# Editing a helical minibinder against YbaK

The starting design is a 73-residue minibinder that lays its second helix against YbaK, a Cys-tRNA(Pro)/Cys-tRNA(Cys) deacylase from Vibrionaceae.

Target: MTSIDTPILSILRDAGIAHRLLPHESEATTILDAATQRGVKPDQLVKSMLLRDMGGQMALACVPGTASVDPKKVRDLLGCRRMTMVDSKHVQSITGYSPGMVTPISVFGMLPIFFDPSLGEFEYINISSGSPMAGVELRFQDLVDFCGPTIADIRRDDETAT

Starting binder: QDEDFEELIRLFLEFLEAVEEGEDEAEWKEYFIKVMFLIRKLMNQKNISDEQKEILKFMKDFLKDVYKIIFQQ

The binder's F32, I33, M36 and F37 cover a largely hydrophobic patch that includes the target's I11, F108, G109, M110 and F146. Around them, binder E30 and K34 hydrogen-bond to target S10, while binder K29 and R40 reach the target's backbone. From the third helix, binder Y67 rests on target M110.

All structures and binding effects described here are computed predictions, not measurements. Each mutant is built on, and compared with, the current lead, meaning the best design so far.

## 1. R40K

R40K is predicted to boost binding and becomes the current lead. Like arginine, the lysine lies against target F108 and hydrogen-bonds to the backbone of D145 and F146. These sit at the end of a target helix, where exposed carbonyls generally welcome a positive charge. The unchanged contacts don't explain why lysine does better.

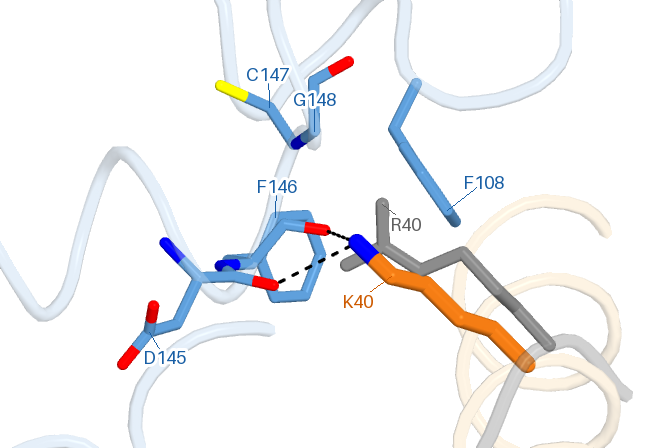
R40K near target F108, D145 and F146, with the old side chain gray, the new one orange and target residues blue. Dashes in these pictures mark polar contacts in a single prediction; the description keeps to bonds found in a majority of the models.

## 2. E25R and I33F

With E25R and I33F, the modelled interaction gets much weaker, and no reliable pose emerges. In the lead, binder E25 only grazes target T95 and G96, whereas I33 nestles among I11, S106, F108, M110 and F146. A phenyl ring may be too bulky there, though the charge reversal at 25 could also contribute.

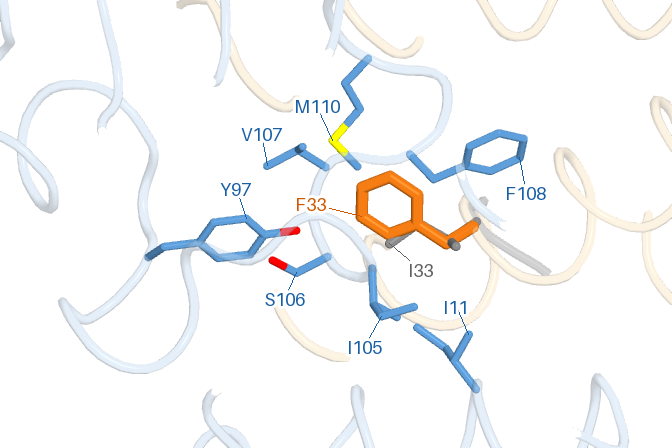
I33F overlaid on the earlier design's pose, near target I11, S106, F108 and M110.

## 3. F32W and F37L

The pair F32W and F37L is predicted to bind far worse, leaving the binder's placement uncertain. The original F32 covers target G109 and M110, and F37 meets A15, F108 and F146. Tryptophan might crowd the first spot, or leucine underfill the second; this mutant cannot separate the two.

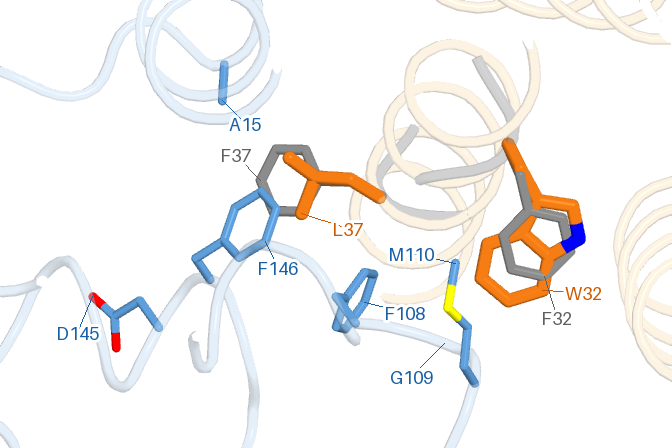
F37L and F32W overlaid on the earlier design's pose, near target A15, F108, G109, M110 and F146.

## 4. I33K

I33K alone is predicted to destabilize the complex severely, and no dependable pose remains. It puts a charge where isoleucine touched the target's greasy I11, F108, M110 and F146. The likely cost is stripping water from an amino group with no acidic partner to compensate.

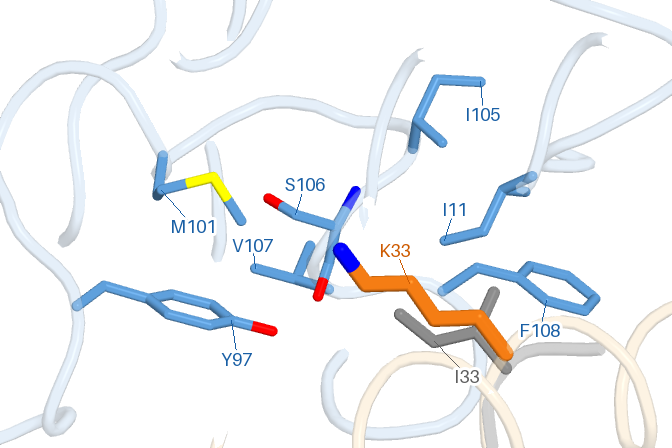
I33K overlaid on the earlier design's pose, near target I11, I105, S106 and F108.

## 5. Q73N

Q73N leaves predicted binding about the same and is not kept. Neither amide at the binder's tail makes lasting contact with the target. Elsewhere, binder M36 loses touch with target G109, at no evident cost.

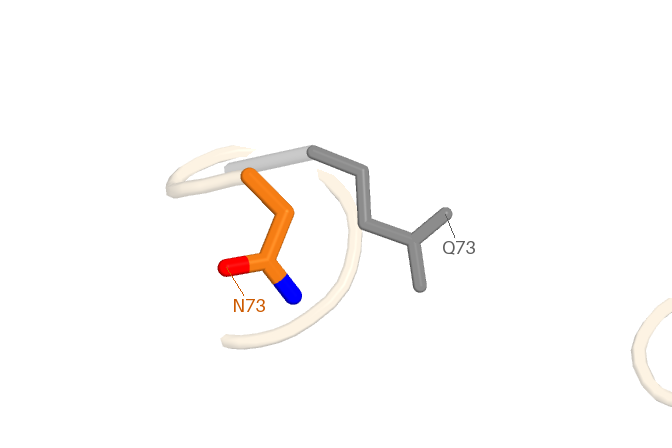
Q73N, with no target residue close enough to draw.

## 6. I33V

The modelled interface improves with I33V, which joins the lead. Valine keeps target I11, F108 and F146 but drops S106 and M110 in this model, while binder K34 gains packing against target S10. Trimming one carbon may let the helix settle more comfortably while keeping the position hydrophobic.

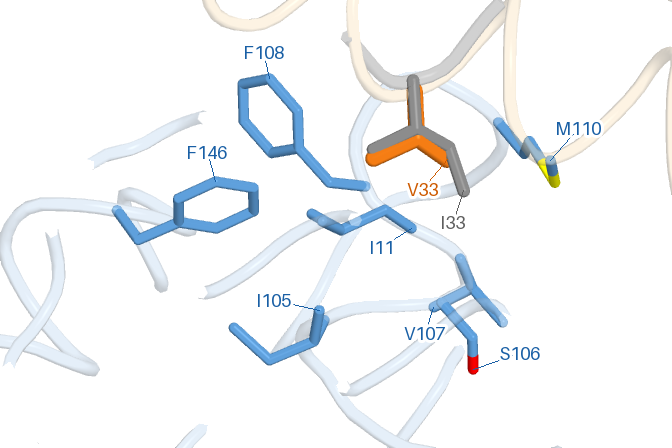
I33V among target I11, S106, F108, M110 and F146.

## 7. K29A, F32H, F37V and Q72N

Together, K29A, F32H, F37V and Q72N are predicted to diminish binding sharply, with no convincing pose. Alanine cannot make binder K29's hydrogen bond to the backbone of target T95. Histidine brings polarity to the spot over target G109 and M110, and valine removes the ring beside F108 and F146. Binder Q72 had no stable contact, so the other three edits are likelier causes.

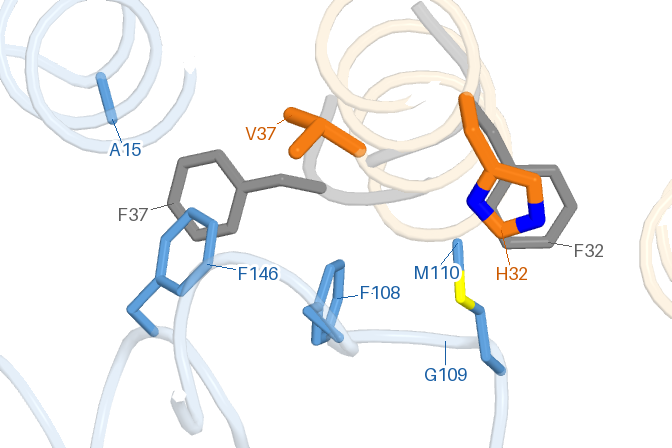
F37V and F32H near target A15, F108, G109, M110 and F146.

## 8. E25Q, K29V, F37Y and Y67R

Combining E25Q, K29V, F37Y and Y67R leaves the modelled interaction essentially unchanged, so the lead stays. Binder V29 gives up target M110 and the T95 hydrogen bond, keeps Y97 and gains P7. Binder Y37 retains phenylalanine's partners, and Q25 still just brushes the target.

Binder R67 stays against target M110 and adds a hydrogen bond to its backbone, while binder F71 also comes to touch M110. Gains and losses may cancel, but the T95 bond appears dispensable in this setting.

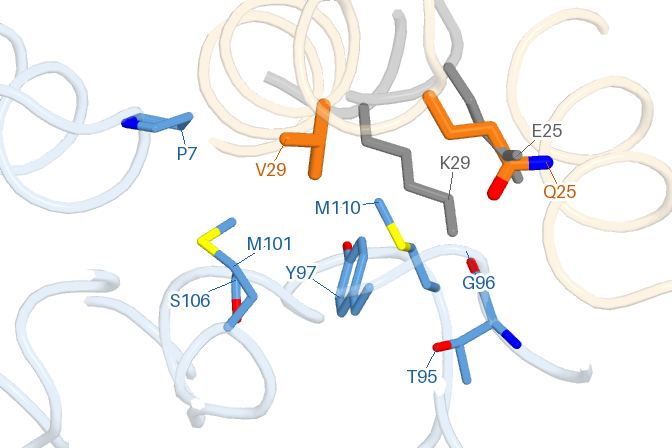
K29V and E25Q near target P7, T95, G96, Y97 and M110.

## 9. E30L and K34E

The modelled interface deteriorates badly with E30L and K34E, and the binder has no well-defined position. Both original side chains hydrogen-bond to target S10. Leucine cannot do that, and glutamate at 34 would put a negative charge beside target D14. Either change could be responsible.

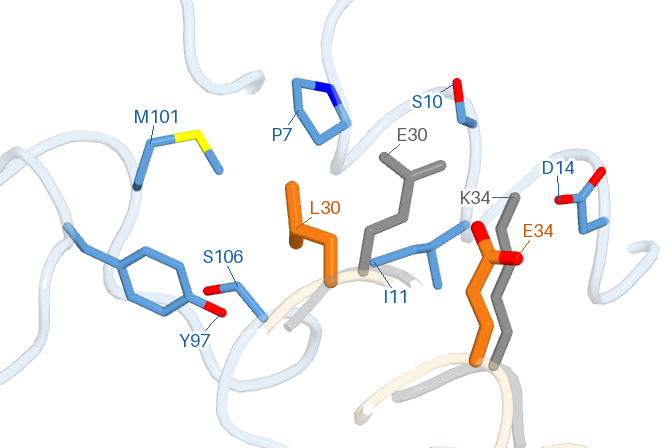
E30L and K34E near target P7, S10, I11 and D14.

## 10. E25Q, A26M, L38F and K68E

The mutant carrying E25Q, A26M, L38F and K68E is predicted to bind better, and all four edits carry forward. Binder A26 and L38 made no consistent contact, but M26 now reaches target P7, Y97 and M101, and F38 lies against target D14. Neither Q25 nor E68 holds a contact. The larger hydrophobic side chains plausibly help by widening the interface, though no edit is tested alone.

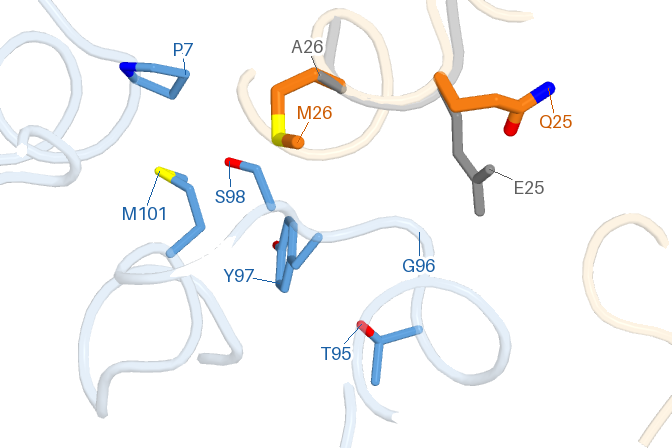
A26M and E25Q near target P7, T95, G96, Y97 and M101.

## 11. V33T and F71W

V33T with F71W is predicted to destabilize the complex markedly. Threonine keeps target I11, F108 and F146, loses the S106 contact that valine makes in the current lead, and hydrogen-bonds to the F108 backbone. Binder W71 presses on target T95, which phenylalanine only skimmed. The new bond may not repay burying a hydroxyl in a greasy site, but the tryptophan could also be at fault.

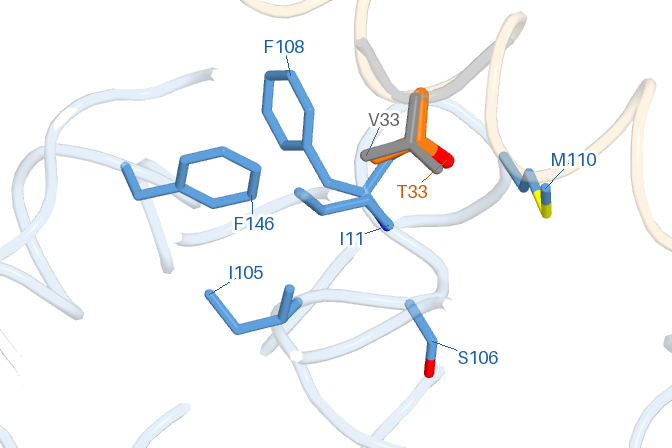
V33T among target I11, S106, F108 and F146.

## 12. E30D

E30D makes the modelled interaction much weaker. Aspartate still touches target P7 but loses glutamate's hydrogen bond to S10. Since the charge is the same, reach is the likely issue: the side chain is one methylene shorter.

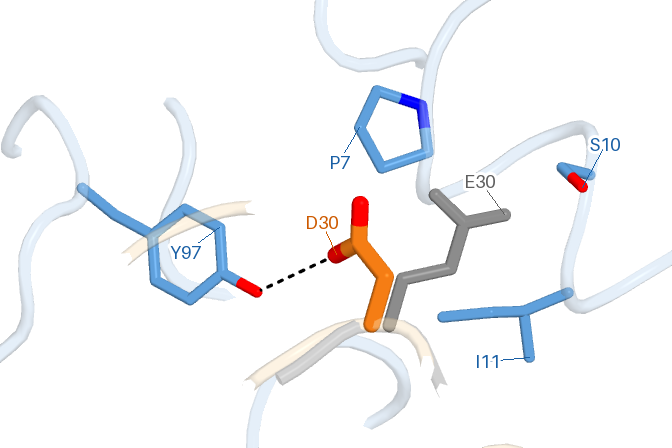
E30D beside target P7, S10 and I11.

## 13. K40L

K40L is predicted to diminish binding greatly, and no trustworthy pose is found. Leucine could in principle still lean on target F108, but its side chain cannot donate hydrogen bonds to the D145 and F146 backbone. This suggests that the charged tip shared by lysine and arginine anchors this end of the interface.

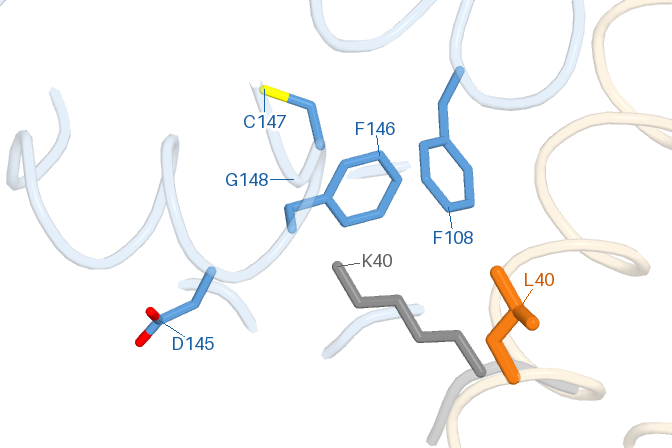
K40L near target F108, D145 and F146.

## 14. L11F and F37Y

L11F and F37Y are together predicted to stabilize the complex, and both enter the lead. On the binder's first helix, F11 packs against target D14, which leucine hardly reached. Binder Y37 keeps target A15 and F146 and recovers F108, a contact F37 had lost by this stage. Fuller coverage may explain the gain, but tyrosine also appeared in the neutral mutant 8 and cannot be credited alone.

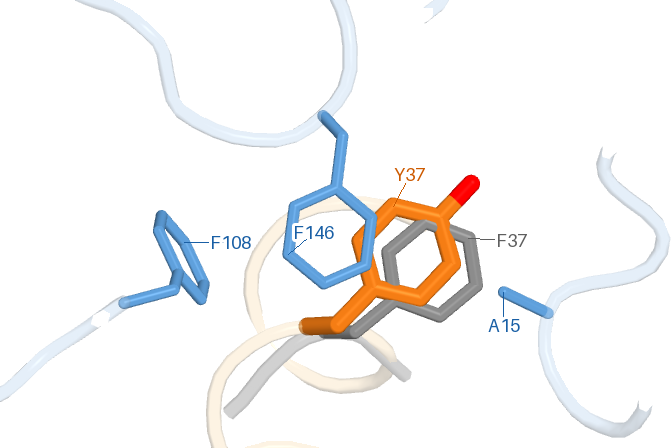
F37Y beside target A15, F108 and F146.

## 15. Q73N

On this newer lead, Q73N makes no appreciable difference to predicted binding and is left out. As before, the binder's last residue has no persistent target contact in either form.

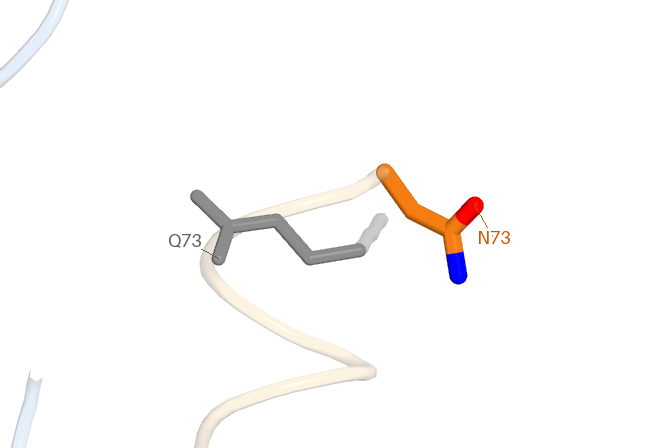
Q73N with the old binder overlaid on the new pose, and no target residue close enough to draw.

## 16. K29P, K34N, K40G and Y67K

With K29P, K34N, K40G and Y67K, the binder is predicted to bind far worse and finds no credible pose. In the lead, binder K34 hydrogen-bonds to target S10 and forms a salt bridge with D14, which neutral asparagine cannot replace. Glycine removes the side chain that grips the D145 and F146 backbone.

Binder K29 and Y67 both rested on target M110, and proline and glycine also tend to disrupt helices. With so much altered, no single cause stands out.

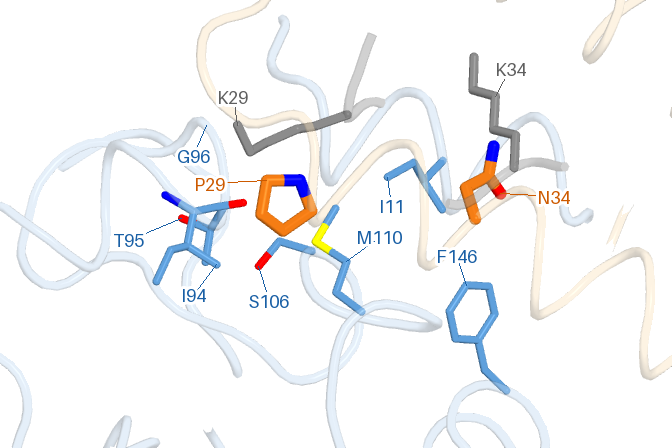
K34N and K29P overlaid on the earlier design's pose, near target I11, T95, M110 and F146.

## 17. F11W and E30Y

The modelled interface deteriorates steeply with F11W and E30Y, so neither is kept. Binder W11 has only a glancing contact with target D14, where phenylalanine packed. Y30 retains target P7, I11 and the S10 hydrogen bond, and also packs on S10, while binder K34 loses both its bond and its packing there. The ring may be displacing the lysine, although the tryptophan's share is unknown.

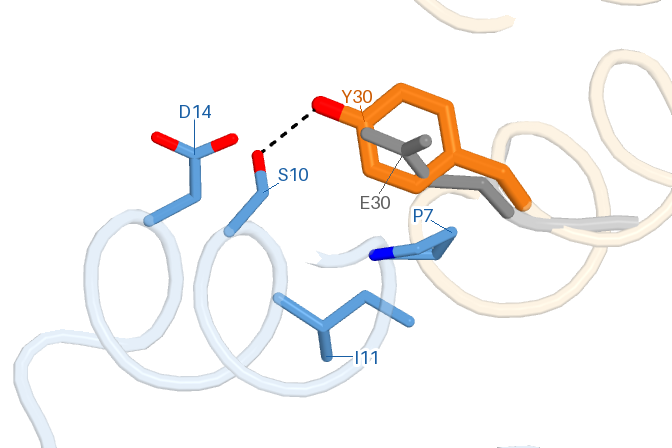
E30Y beside target P7, S10, I11 and D14.

## What YbaK wants from a binder

The best design overall is mutant 14, predicted to bind far better than the start. It carries L11F, E25Q, A26M, I33V, F37Y, L38F, R40K and K68E, and its interface is modelled with confidence.

Final binder: QDEDFEELIRFFLEFLEAVEEGEDQMEWKEYFVKVMYFIKKLMNQKNISDEQKEILKFMKDFLKDVYEIIFQQ

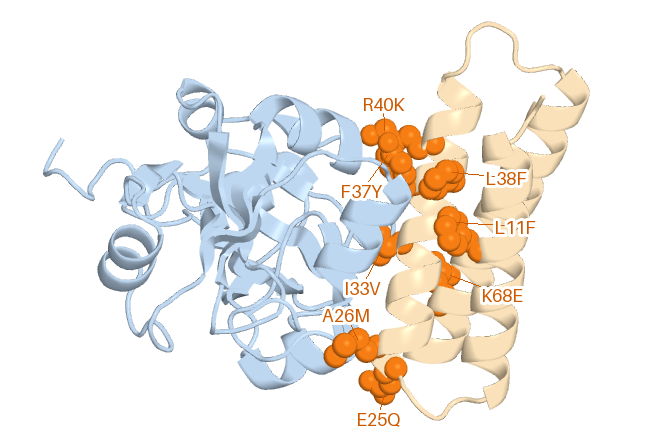
The final complex, with the target pale blue, the binder pale orange and side chains that differ from the start as orange spheres.

The predictions favor a compact hydrophobic side chain at binder position 33, against target I11, F108 and F146, with valine ahead of isoleucine. Around it, the better designs keep F32 and M36 over the target's F108 to M110 loop, and phenylalanine or tyrosine at 37.

At the polar edges, they favor glutamate at binder 30 to reach target S10, lysine at 34 for S10 and D14, and a positive charge at 40, preferably lysine, for the D145 and F146 backbone. Extra packing from binder M26, F38 and F11 looks useful, although each arrived with other edits. Binder positions 29, 67 and 73 seem more tolerant.

The clearest things to avoid in the binder are a charge at 33, a shorter acid at 30 and a plain hydrophobe at 40. Evidence from combined edits also argues against a ring or hydroxyl at 33, aliphatic residues at 37 and losing the positive charge at 34.